# Minibinder substitutions against a Verrucomicrobiota four helix bundle protein

The target is a four helix bundle protein from Verrucomicrobiota.

Target sequence: MSTVDLQELRVYQLAMRVGEDVWSLTVGWEWMTQQTVGLQWIRSADSIAVHISEGYGRGSAKENIKFCYDALGALSQTQTWLDKARARSLVLESAARELALKLDALRRQLDSYIESLDLNQSNTVRETSRDGSIHLLPLEEFFLPRTPAWNN

Starting binder: MTEESRESVEALAKKLKDPKKHQAQINKFKVKIQELKDLQKRLKEEGLSPKKSEELKDSQEELKIYQDEFKLFKELIAKQ

Structure prediction before any mutation:
Amino acid sequence: MSTVDLQELRVYQLAMRVGEDVWSLTVGWEWMTQQTVGLQWIRSADSIAVHISEGYGRGSAKENIKFCYDALGALSQTQTWLDKARARSLVLESAARELALKLDALRRQLDSYIESLDLNQSNTVRETSRDGSIHLLPLEEFFLPRTPAWNN
Amino acid sequence: MTEESRESVEALAKKLKDPKKHQAQINKFKVKIQELKDLQKRLKEEGLSPKKSEELKDSQEELKIYQDEFKLFKELIAKQ
């Protein structure tokens, strides 16, 4: 099991890019629109990465998963605001389609990340030596939970 | 070109009345269009797996949308 820096976590990178995309789409908006739609959209979009980051900082896969579900909630909010911005012609349709594809990809990556964390949680009851390759299967020795080593 | 794309371009052109902002938006279109063309060239050079073929198809659809929007945007600002 290896430690991966948060900045190397693919799902975090994509969440950060979604936040930047929403910022770029909204920063030039007329003030009233920015203070209504923009404010809520930016908040929800940035929260995706913040929740992933917070979960990554926890000491167990179980706690990490809880924050990953919060990230999924923020992702759903971000999609809702995208749909509203599209319906109100606040964004170019090309930009809206591009962001929608990123949100779909992010949801898939989050689902996979959660599944990986959940499977690893199921395996945490076994303890194993680190001396041999075959010990991966038995994991007979107690091993401590490590935050999101699974995104590789 | 869909009605959603047309409406979004019309709204943008109406909002951008400053000629300097017109040129900035033109540059954004050009950059994005070139990025998609470069991506398609790279995907074709790497060989086509089922995954790469779908990515190529998506990129082609995106490029068409950006090109249609760019053409309309240029028409609309030329009428101002």

All structures and effects on binding here are computed from a model's view of the interface, not measured.

## Binder helix 3 and its neighbours

Q: Binder I65, on helix 3, rests against target S94 and R97. What does I65M do?

A: Computed binding goes up sharply, and this design becomes the current lead. M65 keeps those contacts and also reaches target E93. Nearby, binder E61 gains a salt bridge to target R97, while binder E62 meets target E98 and hydrogen bonds to its backbone. The longer, more flexible methionine probably fits this target helix better.

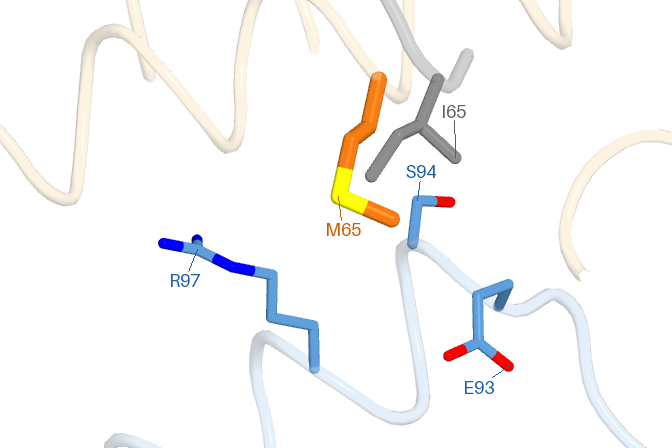
I65M beside target E93, S94 and R97, with the old side chain gray, the new one orange and target residues blue. Dashes in these pictures mark polar contacts in a single prediction; only those that persist from model to model count as bonds in the text.

Q: Binder L12 lies against target L92, while binder E69 hydrogen bonds to the side chain and backbone of target S94. How does L12M+E69Y fare?

A: The pair is predicted to be very damaging and is dropped. The model cannot place this binder with confidence, so its contacts are unknown. A bulky tyrosine may be unable to reproduce glutamate's hydrogen bonds, but either substitution could be responsible.

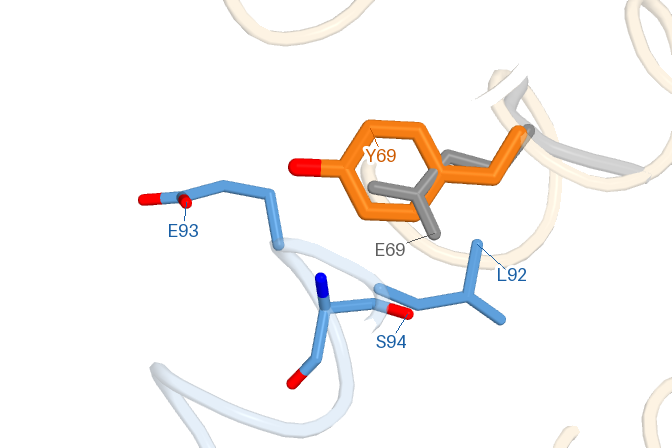
E69Y overlaid on the current lead's pose, near target L92, E93 and S94.

Q: Binder E61 forms a salt bridge with target R97. What happens when E61K reverses its charge?

A: Computed binding goes down steeply, so E61 stays. The lysine touches target R97, bringing positive charges together, and binder E62 loses its hydrogen bond to the backbone of target E98. Repulsion is the likely cause.

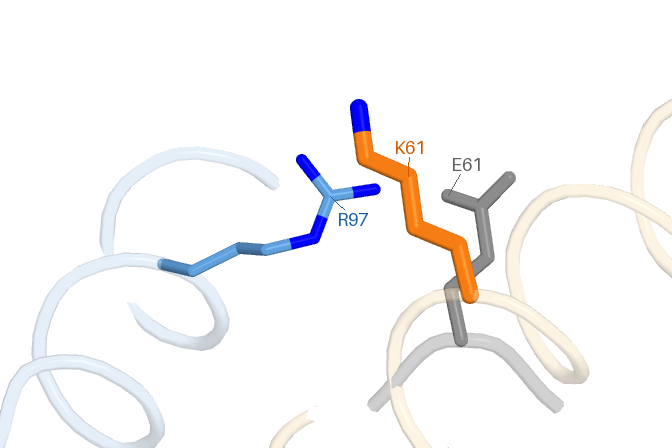
E61K next to target R97.

## Around the target loop at 89–92

Q: Binder K15 only grazes target W29, and binder L36 has no consistent partner. What comes of K15R+L36H?

A: This design is predicted to improve binding and becomes the current lead. R15 hydrogen bonds to the backbone of target S89 and L90 and leans on L90, while H36 hydrogen bonds to target E98. Arginine's spread of donors suits exposed loop carbonyls, and histidine offers a polar group that leucine lacks. Either or both may account for the gain.

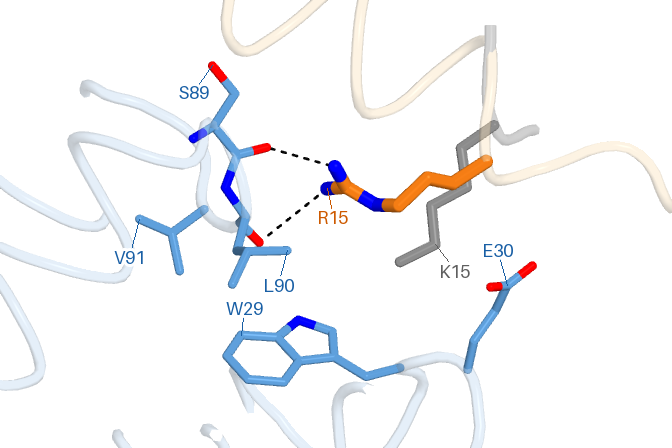
K15R with target W29, E30, S89, L90 and V91.

Q: Binder V9, on helix 1, makes light contact with target L92. What is the effect of V9N?

A: It is predicted to be strongly deleterious and is not kept. No reliable pose emerges. Asparagine is more polar than valine and differently shaped, so it may disturb the packing around target L92 or within the binder.

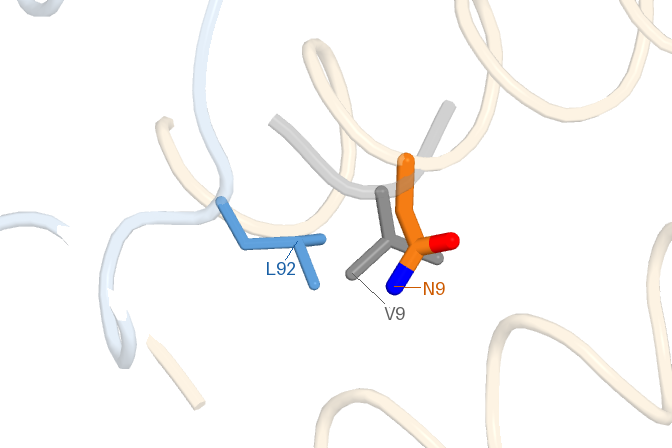
V9N overlaid on the current lead's pose, beside target L92.

Q: What about V9L, which gives the same binder position near target L92 a larger hydrophobic side chain?

A: Again computed binding goes down a long way, and valine stays. L9 does pack against target L92, but binder S8 moves its hydrogen bond from the backbone of target E93 to that of V91. Binder R15 stops packing against target L90, and binder H36 loses its bond to target E98. The extra reach seems to shift the interface, suggesting that shape matters here as well as hydrophobicity.

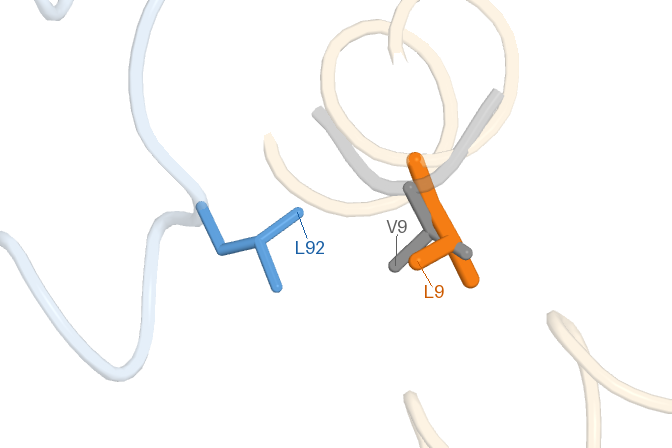
V9L beside target L92.

## Along the target helix from E93 to L101

Q: Binder E4 sits against target E93. Does E4N change anything?

A: It is predicted to be neutral, and the current lead stands. N4 touches the same target residue, so the contact apparently does not depend on charge.

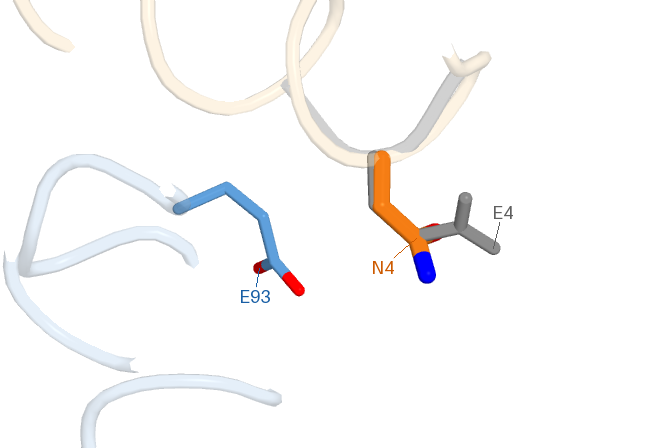
E4N beside target E93.

Q: Binder M65 spans target E93, S94 and R97. What does M65I, a return to isoleucine, do in this setting?

A: The reversal is predicted to impair binding, so methionine is retained. I65 no longer reaches target E93, and target E98 loses both its hydrogen bond from binder H36 and its packing with binder E62. This supports the idea that methionine helps seat the surrounding residues.

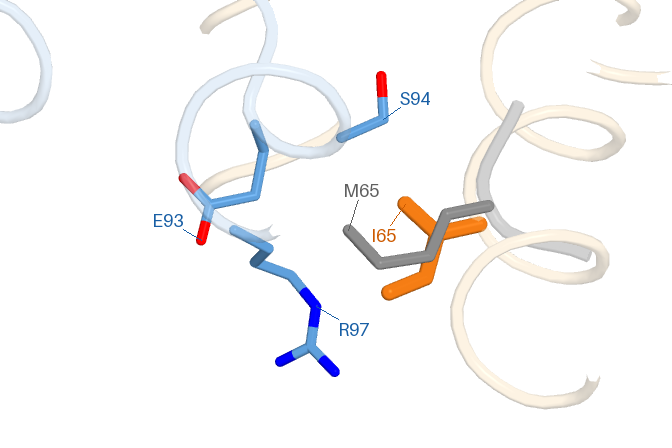
M65I with target E93, S94 and R97.

Q: Binder D58 makes a salt bridge with target R97 and touches target L101, while binder E69 hydrogen bonds to target S94. How does D58E+E69M do?

A: It is predicted to be severely damaging and is set aside, with no trustworthy pose to inspect. Methionine cannot replace a carboxylate's hydrogen bonds, which makes position 69 a plausible cause, though the longer side chain at 58 cannot be excluded.

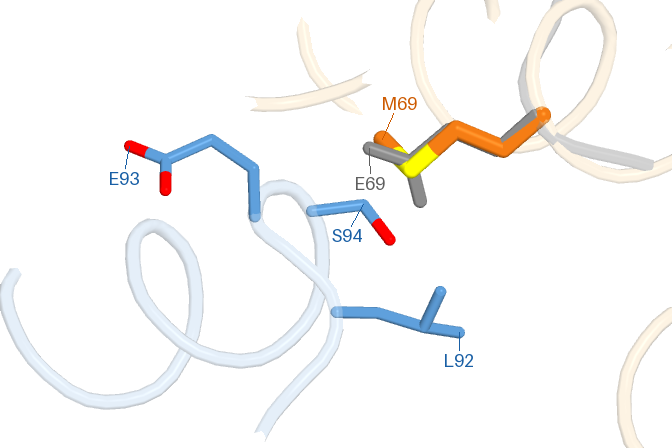
E69M overlaid on the current lead's pose, near target L92, E93 and S94.

Q: Binder E62 touches target R97 and E98, forming a salt bridge with the former and a hydrogen bond to the latter's backbone. It also sits near E98's negative charge. What follows from E62V?

A: The substitution is predicted to be beneficial and joins the current lead. V62 simply packs against target E98, and binder K32 and Y66 now do so too. Removing an acid beside E98 may be worth more than the lost polar bonds, even though binder E35 now lies near that same charge.

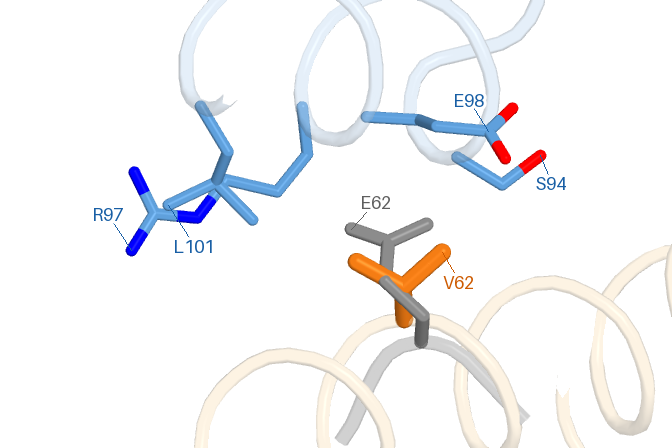
E62V among target S94, R97, E98 and L101.

## Binder helix 2 and the flanking helices

Q: Binder E46, on helix 2, makes no lasting contact with the target. What does E46R bring?

A: Computed binding is about the same, and the substitution is not adopted. R46 finds no stable partner either, which probably explains why its charge matters little.

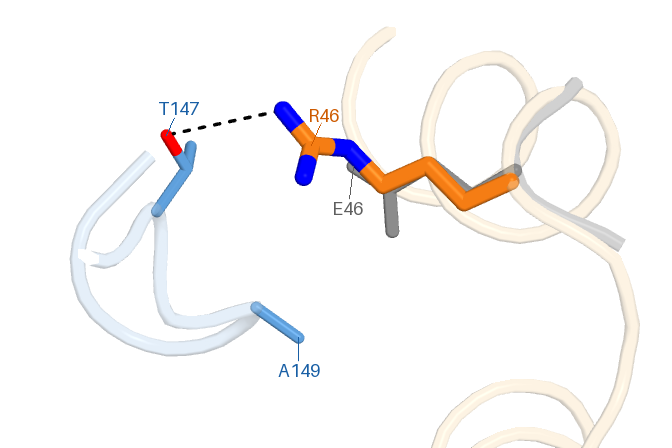
E46R with target T147 and A149.

Q: Binder K32 forms a salt bridge with target E98 while lying near the positive target K102. Binder Y66 touches target S94 and E98 and hydrogen bonds to E98. What is the result of K32H+Y66H?

A: Together they are predicted to be deleterious, leaving the current lead in place. H32 only brushes target E98. H66 hydrogen bonds to target S94 and E98 but packs only against S94. Binder H36 gains packing with E98, and binder E35 is no longer near that charge. The lost salt bridge and smaller ring may outweigh these changes, but the substitutions are not tested separately.

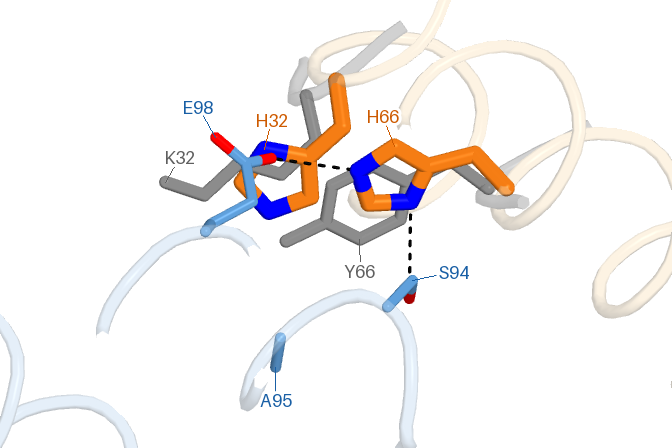
K32H and Y66H with target S94, A95 and E98.

Q: How does E4A, which trims the binder side chain lying against target E93, turn out?

A: It is predicted to be tolerated, with no clear gain, so E4 remains. Even alanine touches target E93, suggesting that length is unimportant here.

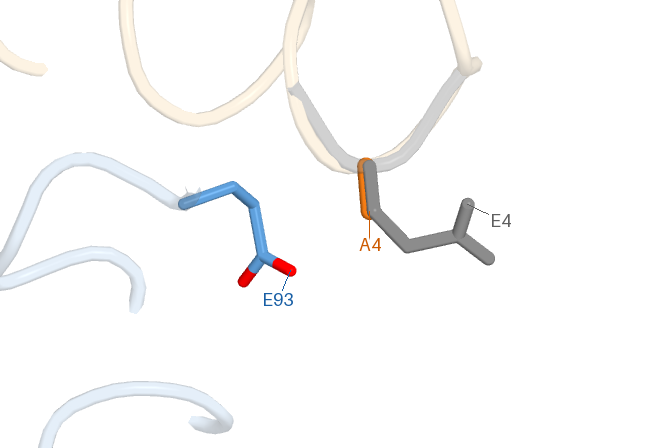
E4A beside target E93.

Q: Binder S5 contacts target E93, and binder D58 now contacts only target L101. What does S5N+D58Y do?

A: Computed binding goes down markedly, and neither substitution is kept. Both new residues retain their partners, but binder K32 stops packing against target E98, and binder E35 is no longer close to it. Larger side chains might nudge the binder out of position, though the contacts do not explain so large a drop.

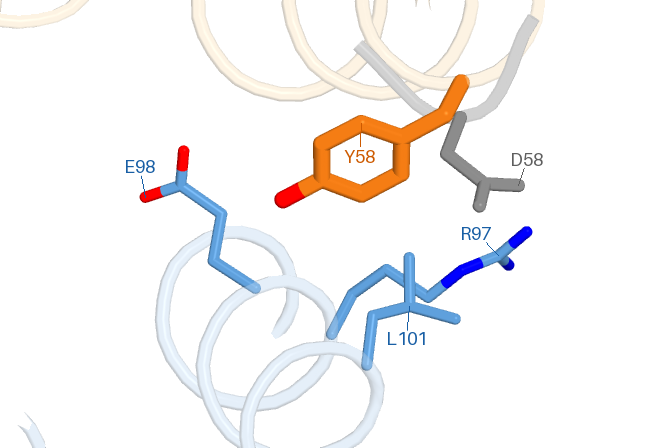
D58Y with target R97, E98 and L101.

## The edges near target N152 and E93

Q: Binder R42 makes glancing contact with N152, the target's C-terminal residue. What happens with R42Q?

A: The change is predicted to be neutral and is not carried forward. Q42 has no regular target partner, so the original contact probably contributes little.

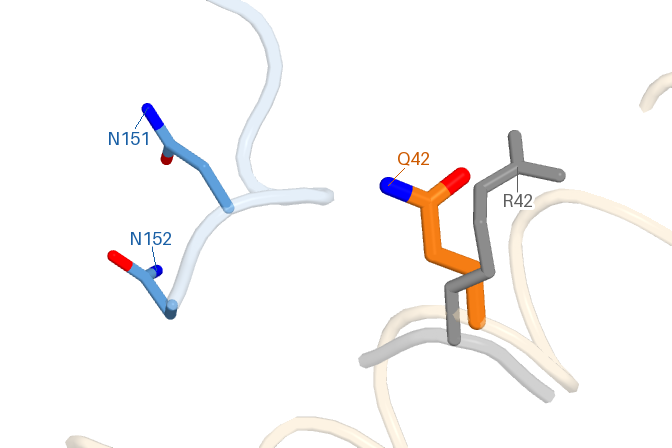
R42Q near target N151 and N152.

Q: With binder R42 skimming target N152 and binder E61 paired with target R97, how does R42V+E61A compare?

A: Computed binding holds roughly level, and the current lead is unchanged. Neither new residue keeps a target contact. The salt bridge therefore looks dispensable, which points to repulsion as the trouble with E61K.

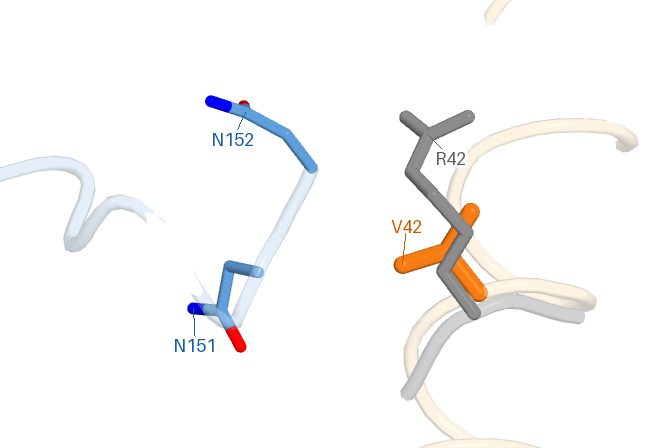
R42V near target N151 and N152.

Q: What if E4Y replaces the binder glutamate beside target E93 with an aromatic ring?

A: The ring is predicted to be tolerated but brings no advantage, so it is left out. Y4 still touches target E93. Binder Y66 stops packing against target E98, at no evident cost.

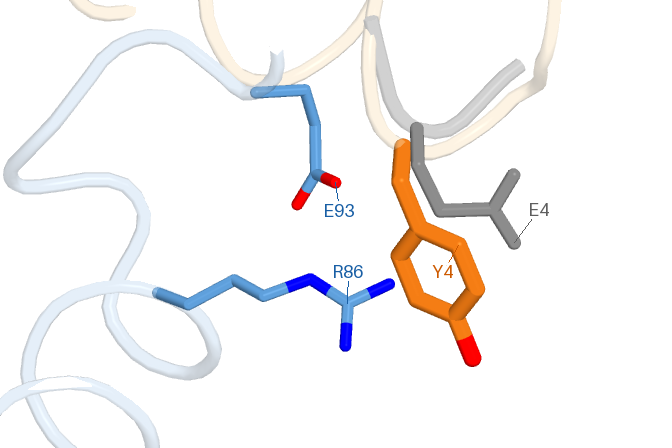
E4Y with target R86 and E93.

Q: How does R42T, a small polar replacement for the binder arginine that grazes target N152, perform?

A: It is predicted to be neutral, and R42 stays. Like glutamine and valine, threonine makes no persistent contact, consistent with a peripheral position.

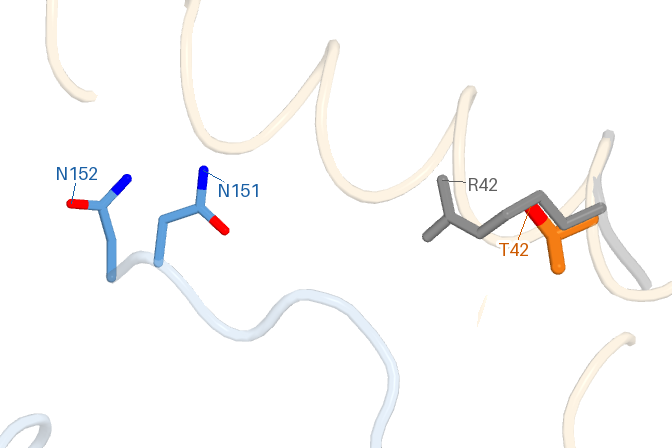
R42T near target N151 and N152.

## What this target wants from a binder

The best design overall carries K15R+L36H+E62V+I65M, and its predicted binding is far better than that of the starting binder, with a confidently modelled interface.

Final binder: MTEESRESVEALAKRLKDPKKHQAQINKFKVKIQEHKDLQKRLKEEGLSPKKSEELKDSQEVLKMYQDEFKLFKELIAKQ

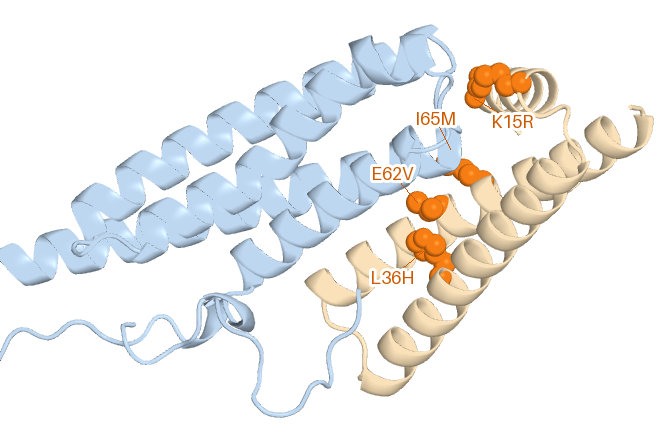
The whole final complex, with the target pale blue, the binder pale orange and side chains that differ from the start shown as orange spheres.

The predictions favor a binder that surrounds target L92 with hydrophobic side chains, here binder V9, L12 and F29, and then follows the target helix from E93 to L101. On that helix, binder position 65 does better with long, flexible methionine than with isoleucine, and position 62 with compact, uncharged valine than with glutamate.

Polar contacts complete the modelled site. Binder K32, H36 and Y66 offer target E98 a positive charge and hydrogen bond donors, binder E69 hydrogen bonds to target S94, and binder R15 reaches the backbone of target S89. These look worth keeping, as do the small binder residues S5 and D58, although the evidence for each comes from paired substitutions.

The predictions argue against lysine at binder position 61 beside target R97, against asparagine or leucine at position 9, and against the combinations that remove E69. Binder positions 4, 42 and 46 accept every replacement tried. A light contact alone does not make a position free to change: binder V9 and R42 each only graze the target when tested, yet only R42 can be replaced without a predicted cost.